Designing a minibinder against a bacterial chemotaxis signal transduction protein

The chemical problem at this site is that greasy and charged groups sit side by side. The target, a bacterial chemotaxis signal transduction protein, presents a surface made mostly of strands, where valine, leucine and isoleucine mix with acids and arginines. A binder has to cover the nonpolar parts while leaving charges and backbone groups either paired or in water.

Target sequence: MTAPTGALSPKSTAPAISGQLATFRLDGDLYGIEVEHVQEVLRSQQLTRVPLAPTAVAGLINLRGQVVTAIELRERLGRPPRPEGTDPVVIVVRLHGEAVSMLVDSIADVVDVDAGDFEAPPDTLEGQARDLIRGAYKLDGKLLLALDVQKAVSA

Starting minibinder, 76 residues: GPGDEPAYAVTARIGGRPRQIVVHAPADPDDLDNENVVLRFAPPTPRTERRVPIVDDASPEYLERLARLAEEFFNQ

This is the structural model for those sequences.
């Protein structure tokens, strides 16, 4: 059976996704990105501070000799800082051949989503989050927010 | 540093579904802890990444430990 999924939803002009999303939590909320963008996941790493960088830039990580920028997604989305004494998880994404990392609270499951279930972003999103969330999927009584990973990791 | 360790192909249950992933972990199982692992979702990228071949002679017991470690990563 080779029927395509419902990637052409008429209710949203944002690109909808059918496939697998890697999911993660920030401040209790669930977010997802296309799993094919994920290069690797690892525990918190020592960061090198970058003076004068934008606030969302947490620093630099040395990955096997490559220096990769680390973006604090809580800050990028306007969420409160992580509780003291907790360590983030690092998700390394590759976009257009470039690696960038994101700091998140925890990794969650990889889920299958259908473009036909894609809905416009919640009206309750404020500030920068309105520009960074492409839309949402309802999953078993919770909301999965589809993050625009390209915009999230860009200055 | 991260990802320099040997690579192991494992099946981990994530959300109740078996999924194949690659784990980078120490060759000596006595050196394993959750701060030493890298979990790779994507297949190896061919051109510019340093290649780390998949270990093909690891003990089944060690592979099972790595799979359970990966599962714990996703249940935080």
């Amino acid at each position: 059976m080779t029927a395509p999924t419902g990637a052409l939803s008429p209710k949203s002009t944002a690109p909808a996704i059918s496939g697998q999303l890697a999911t993660f939590r920030l401040d209790g909320d669930l977010y997802g990105i296309e799993v094919e963008h994920v290069q690797e996941v690892l525990r918190s790493q020592q960061l090198t501070r970058v003076p004068l960088a934008p606030t969302a830039v947490a620093g630099l990580i040395n990955l096997r000799g490559q220096v990769v920028t680390a973006i604090e997604l809580r800050e990028r989305l306007g969420r409160p800082p992580r509780p003291e004494g907790t360590d983030p998880v690092v998700i390394v994404v590759r976009l257009h051949g470039e690696a960038v990392s994101m700091l998140v609270d925890s990794i969650a499951d990889v889920v299958d989503v259908d473009a036909g279930d894609f809905e416009a972003p919640p009206d309750t999103l404020e500030g920068q989050a309105r520009d960074l969330i492409r839309g949402a999927y309802k999953l078993d009584g919770k909301l999965l927010l589809a993050l625009d990973v390209q915009k999230a990791v860009s200055a | 540093g991260p990802g320099d360790e040997p690579a192991y192909a494992v099946t981990a249950r994530i959300g109740g579904r078996p999924r194949q992933i690659v784990v980078h972990a120490p060759a000596d199982p006595d050196d394993l802890d959750n701060e030493n692992v890298v979990l790779r979702f994507a297949p190896p990228t061919p051109r510019t990444e340093r290649r780390v071949p998949i270990v093909d002679d690891a003990s089944p017991e060690y592979l099972e430990r790595l799979a359970r470690l990966a599962e714990e990563f996703f249940n935080q």

All structures and binding effects here are computed estimates that only experiments could confirm. Each round makes swaps in the working design, meaning the best binder so far, and they carry forward only if the modelled interaction gets stronger. Residues belong to the binder unless marked as the target's.

At the start, L39 pairs its backbone with target V41, and F41 covers target V35, V38, V41 and V110. From the third helix, F73 and F74 reach the surface around target V89 and I107.

Round 1 tries I14E and N34D, and the modelled interaction gets much weaker. I14, on the first strand, grazes target D109 and V110, while loop residue N34 brushes target R43. The variant has no reliable pose, so the cause is uncertain, but a glutamate beside target D109 could be repelled.

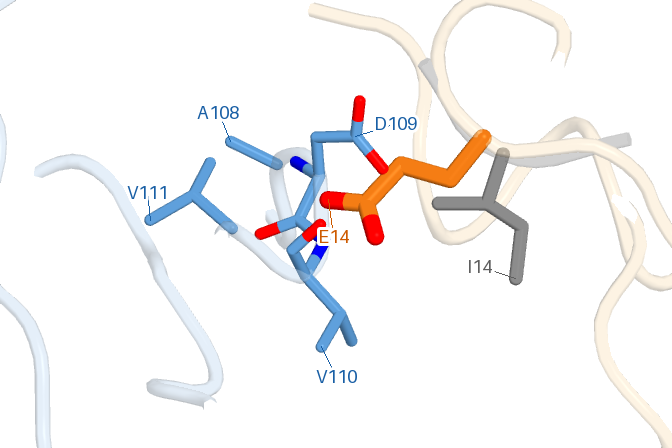
I14E is overlaid on the earlier pose, with the old side chain gray, the new one orange and target A108, D109, V110 and V111 blue. In every panel, a dashed line is a polar contact in that particular model; the text goes by what most predictions agree on, which may be fewer bonds.

Round 2 combines R19A, V37Y and A42R, which weakens the modelled interaction sharply. R19, on the second strand, lies against target V110 and hydrogen bonds to its backbone, a bond alanine's side chain cannot make. V37 and A42 make only glancing contacts, and larger residues might crowd them. With no dependable placement for the variant, any of these could matter.

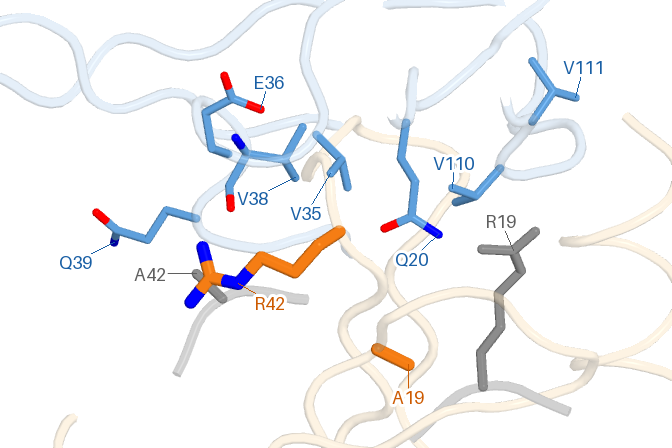
R19A and A42R are overlaid on the earlier pose, with target V38, Q39 and V110.

With F73Q, F74Y and Q76D in round 3, the modelled interaction becomes far weaker. F73 rests on target V41, L42, R43 and V89, F74 meets target I107, and Q76 sits at the fringe. No convincing complex emerges. Making both helix positions more polar probably suits this largely nonpolar surface poorly.

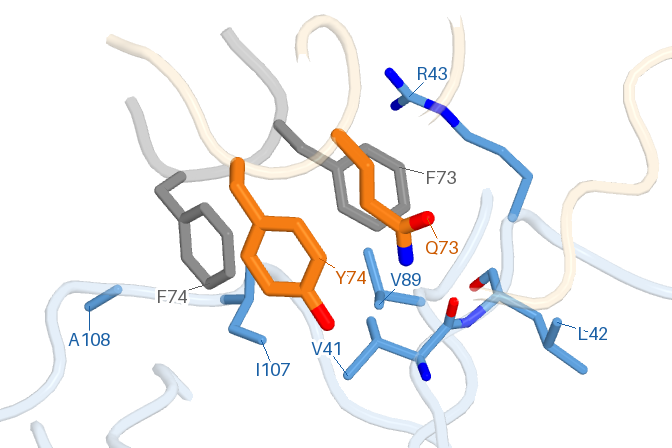
F73Q and F74Y appear with target V41, L42, R43, V89 and I107.

Round 4 brings P43F and E64D, and the modelled interaction gets stronger, so both swaps enter the working design. The loop proline has no lasting contact, whereas F43 lies on target V35, V38 and V110. Position 64, in the third helix, has no steady contact before or after. The phenyl ring against three valines is therefore the likelier cause, although it is not tested alone.

The pose also shifts. F43 occupies the patch F41 used to cover, and F41 takes over from L39 in pairing with the backbone of target V41, as though the strand had slid by two residues. R19 gains a salt bridge to target D109, binder V38 reaches target Q45, and R40 meets target L42. In exchange, P2 leaves target L42, binder V38 leaves target E40, and G15 loses its hydrogen bond to target D109.

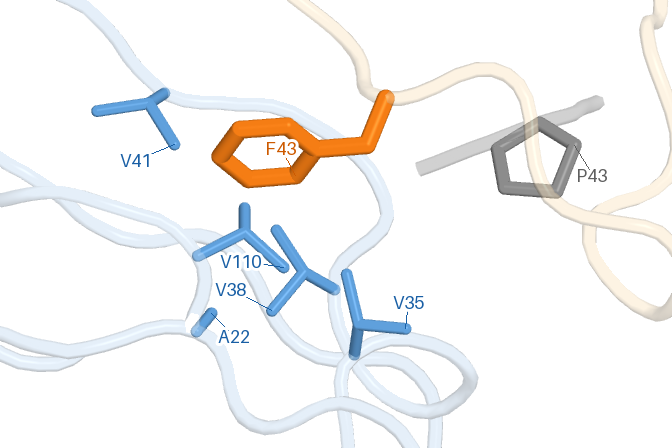
P43F is shown with target A22, V35, V38, V41 and V110, the old binder laid onto the new pose.

R19K, R40N and R51K make up round 5 and leave the modelled interaction much weaker. K19 keeps the salt bridge and backbone hydrogen bond but stops packing against target V110. On the third strand, R40 lies along target E40, L42 and R64 and forms a salt bridge with that glutamate, while the shorter, neutral asparagine only hydrogen bonds to it. Binder V38 also loses target L42 and Q45. Position 51, in the second helix, has no steady contact, so the losses elsewhere are the more plausible explanation.

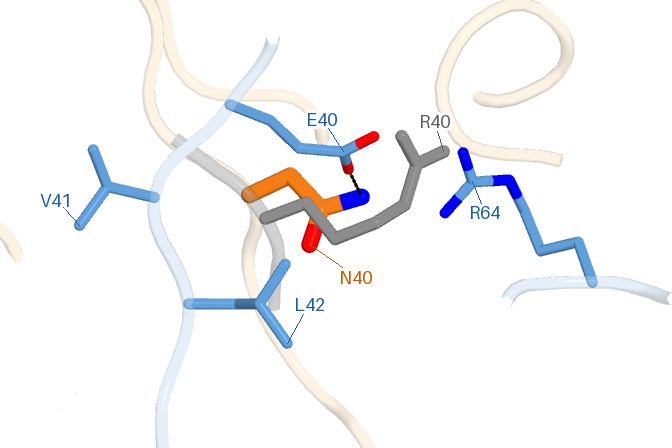
R40N is drawn with target E40, V41, L42 and R64.

In round 6, R40Y, A42V and F74L greatly weaken the modelled interaction. Tyrosine cannot replace arginine's charge opposite target E40, valine adds bulk near target Q39, and leucine removes the ring lying on target I107. The variant cannot be placed reliably, so all three remain suspects.

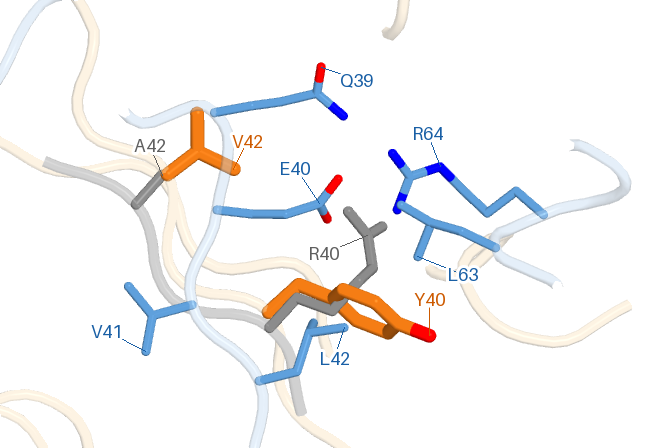
R40Y and A42V appear with target Q39, E40, L42 and R64.

Round 7 tests R40M, A42V and R51A, and the modelled interaction comes out far weaker. Methionine still lies against target E40 but gives up the salt bridge and the contacts with target L42 and R64. V42 only skims target Q39 and E40, A51 has no lasting partner, and F43 loses target V38. This suggests that a long, flexible chain at position 40 is not enough without the charge.

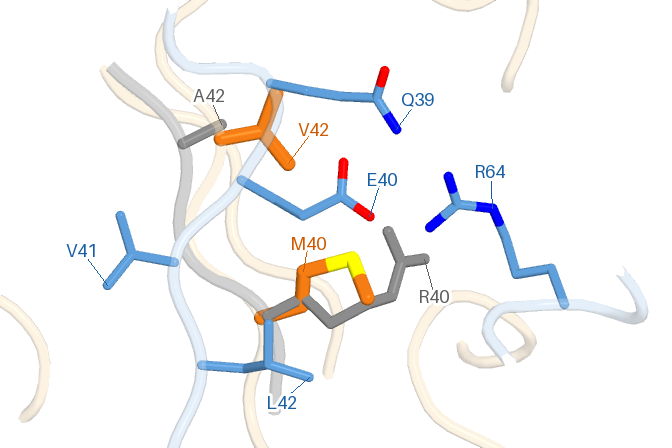
R40M and A42V are shown with target Q39, E40, L42 and R64.

The swaps in round 8 are F41L, R47Q and F73Y, giving a much weaker modelled interaction and no trustworthy pose. Leucine could in principle keep the backbone bond at position 41, while R47Q alters a second-helix contact with target E36. F73 now touches target I107 as well as its earlier partners, and tyrosine's hydroxyl may be hard to accommodate among them.

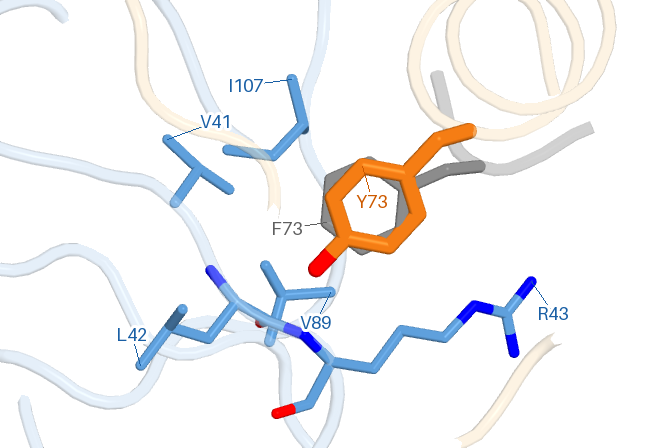
F73Y is drawn with target V41, L42, R43, V89 and I107.

Round 9 pairs N34V with R51G, and the modelled interaction weakens greatly. Neither original residue holds the target steadily, and V34 merely brushes target R43, yet the pose moves. L39 again pairs with target V41 and F41 returns to target V110, while R40 loses target L42 and binder V38 loses target Q45. That resembles the starting arrangement. Glycine may loosen the second helix, but the local contacts do not explain the shift.

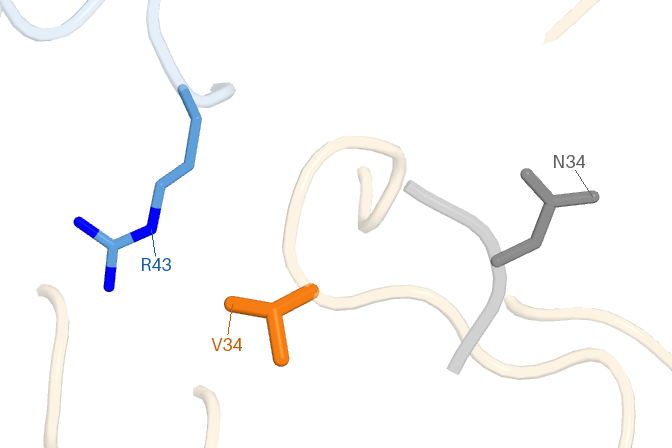
N34V is shown with target R43, the old binder laid onto the new pose.

Round 10 makes the single swap G3S, and the modelled interaction strengthens. In the N-terminal loop, glycine grazes target R64, whereas serine has no persistent contact. Serine might restrict a floppy backbone, but no new contact accounts for the gain. S3 joins the working design.

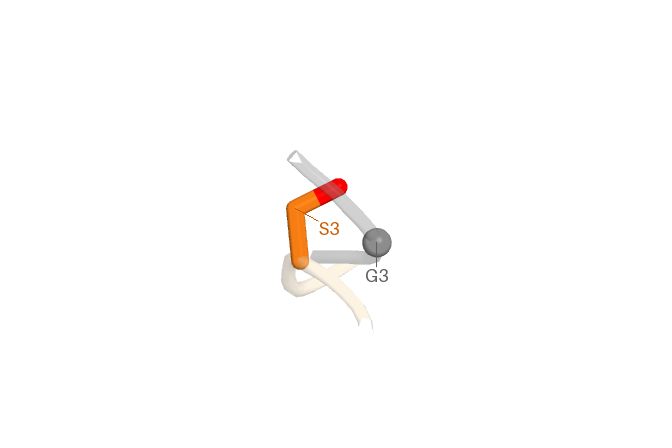
G3S is shown with no target residue near enough to draw.

L39E, R40A and F41I follow in round 11, and the modelled interaction is far weaker. In a shifted pose, I41 keeps the backbone bond to target V41, E39 adds one to target R43, and P2, S3 and I14 gain packing. However, A40 hardly reaches the target, and binder V38 leaves target L42. The salt bridges from R40, R19 and D4 to target E40, D109 and R64, respectively, all disappear. The extra backbone pairing apparently cannot pay for those losses.

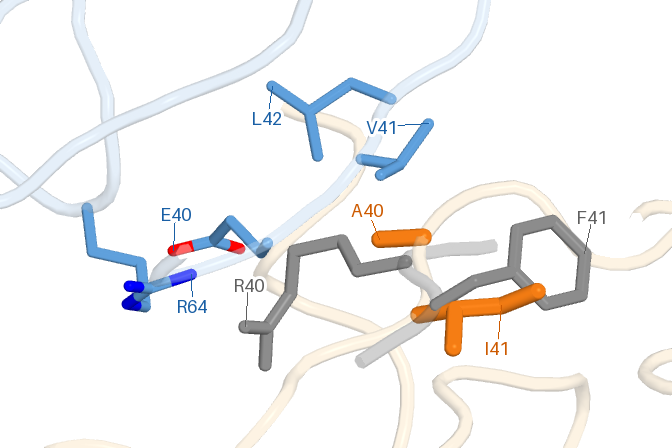
R40A and F41I appear with target E40, V41, L42 and R64.

Round 12 introduces V37T, T48V and P60D, which give a stronger modelled interaction and all carry forward. None of the new side chains contacts the target steadily, and position 48 in the second helix gives up a light touch on target V38 and Q39. Elsewhere, T45 settles against target V35, and R51 no longer sits near the like charge of target R94. The benefit seems indirect and cannot be assigned to one swap.

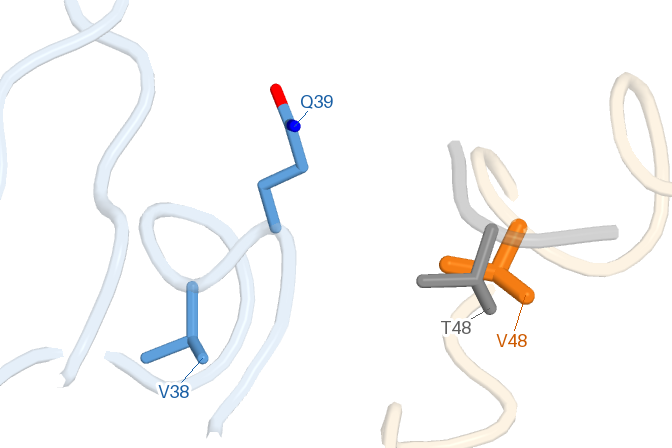
T48V is drawn with target V38 and Q39.

After S3A, F73I and F74Y in round 13, the modelled interaction is much weaker. S3 is peripheral, but the phenylalanines together cover the surface from target V41 to target I107. Branched isoleucine may not span it as a flat ring does, and tyrosine brings a hydroxyl to a nonpolar contact. Without a credible pose, this remains inference.

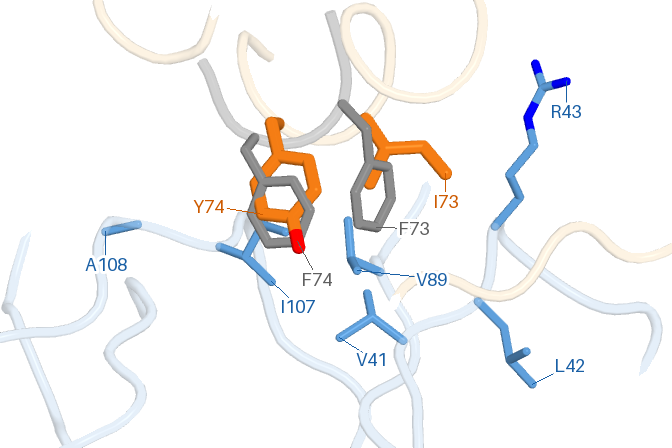
F73I and F74Y appear with target V41, L42, R43, V89 and I107.

Round 14 applies F43E, F73H and Q76F, and the modelled interaction weakens drastically, with no dependable pose. In the working design, F43 covers target A22, V35, V38 and V110, whose side chains offer a carboxylate no partner. Histidine makes position 73 smaller and more polar, while Q76F changes a marginal contact. Both hydrophobic anchors are probably compromised at once.

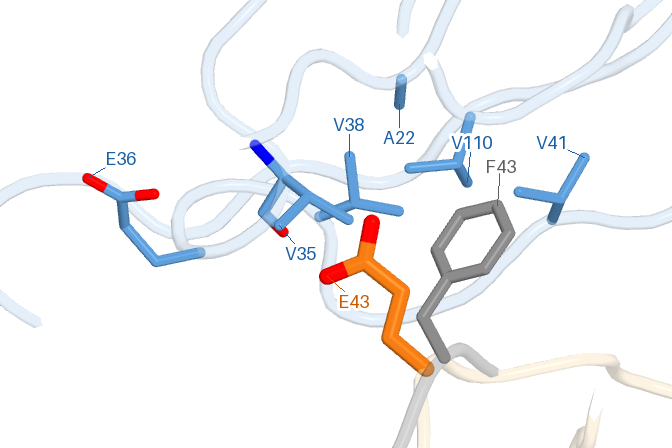
F43E is overlaid on the earlier pose, with target A22, V35, V38 and V110.

For round 15 the swaps are I14L, R40K and F74W, and the result is a far weaker modelled interaction. K40 retains arginine's packing partners and stays near the positive target R64, but loses the salt bridge to target E40. L14 loosens its contact with target D109, T45 leaves target V35, and R51 approaches target R64. W74 keeps target I107 and adds packing and a hydrogen bond to the backbone of target A108, but poorer charge pairing may outweigh those additions.

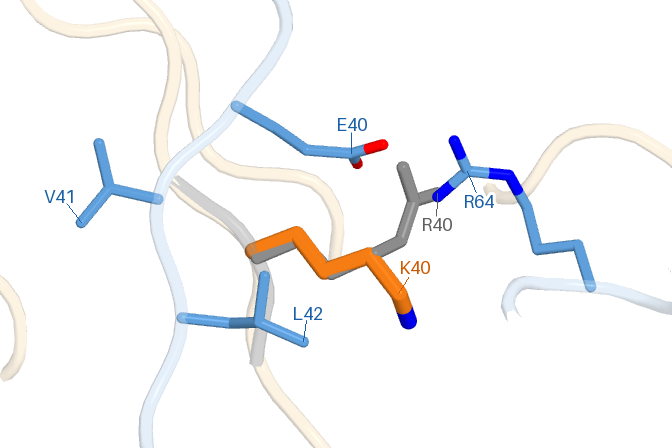
R40K is shown with target E40, V41, L42 and R64.

Round 16 tries L39Y with R47G, making the modelled interaction much weaker. Tyrosine only skims target V41 and L42, as leucine does. Glycine removes a positive charge near target R94, but R51 moves close to that residue instead, and binder V38 loses target L42 and Q45. A disturbed loop or a less stable second helix could be responsible.

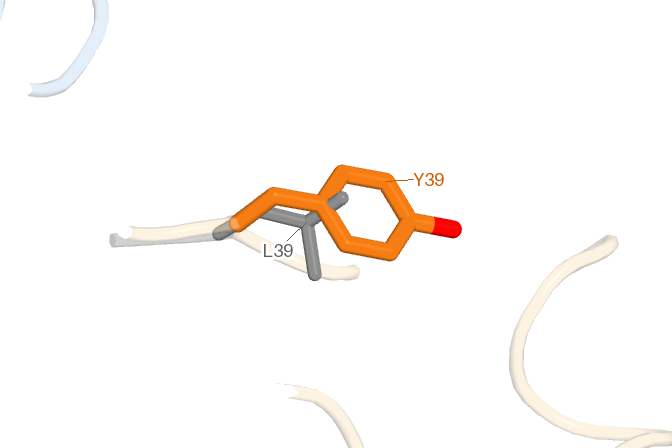
L39Y appears with no target residue close enough to include.

With F41V and E72Q in round 17, the modelled interaction turns far weaker. Position 41 keeps its backbone bond to target V41, and position 72 still brushes target R43. The visible loss is at F73, which no longer reaches target V89 or I107. One or both original residues may help position that ring.

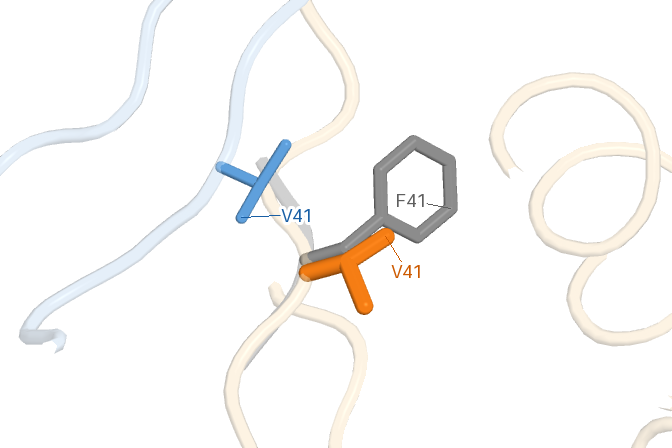
Binder swap F41V is drawn with target V41.

Round 18 combines R40K, F73K and Q76F, and the modelled interaction gets much weaker. The variant has no reliable placement. Lysine at position 73 would put a charge on the mostly nonpolar surface the ring covers, and lysine at 40 may again miss target E40. An extra phenylalanine at the loosely contacting terminus does not appear to compensate.

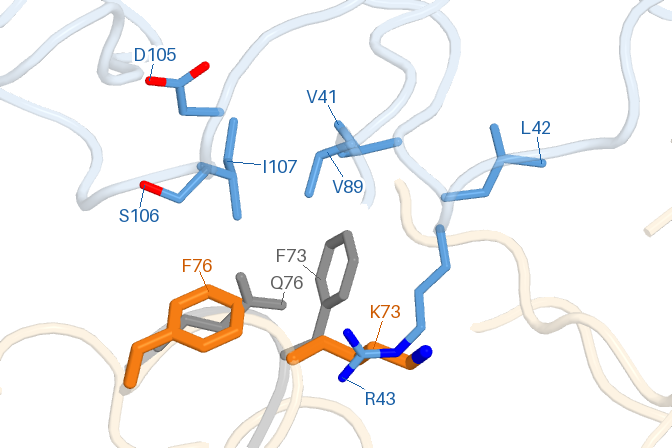
F73K and Q76F are overlaid on the earlier pose, with target V41, R43, V89, S106 and I107.

The best design overall comes from round 12 and carries G3S, V37T, P43F, T48V, P60D and E64D. Its modelled interaction is much stronger than the starting binder's, and its interface is predicted with confidence.

Final sequence: GPSDEPAYAVTARIGGRPRQIVVHAPADPDDLDNENTVLRFAFPTPRVERRVPIVDDASDEYLDRLARLAEEFFNQ

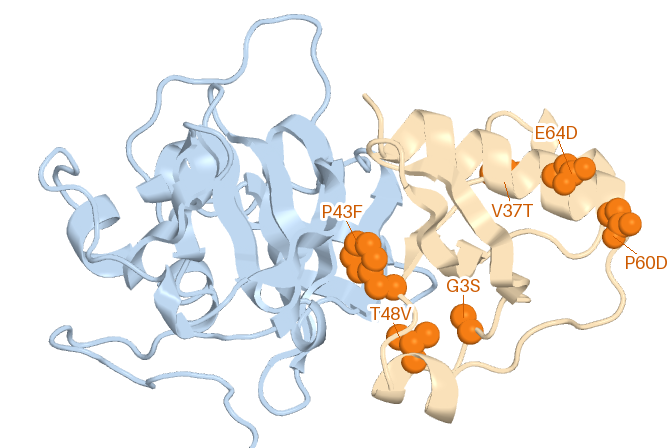
The whole final complex shows the target in pale blue and the binder in pale orange, with side chains that differ from the start as orange spheres.

For this target, the predictions favor two hydrophobic anchors joined by backbone pairing. F43 covers target A22, V35, V38 and V110, while F73 spans target V41, L42, R43, V89 and I107, with F74 beside it. F41 supplies the backbone bond to target V41, and its ring may matter too, since every variant with an aliphatic residue there fares worse. They also favor arginines at positions 19 and 40, which combine packing with salt bridges to target D109 and E40.

The predictions argue against polar or smaller side chains at the anchors, replacing either arginine even with lysine, an acid beside target D109, and glycine in the second helix. Each of those warnings comes from swaps made in combination, so treat them as patterns to test one residue at a time.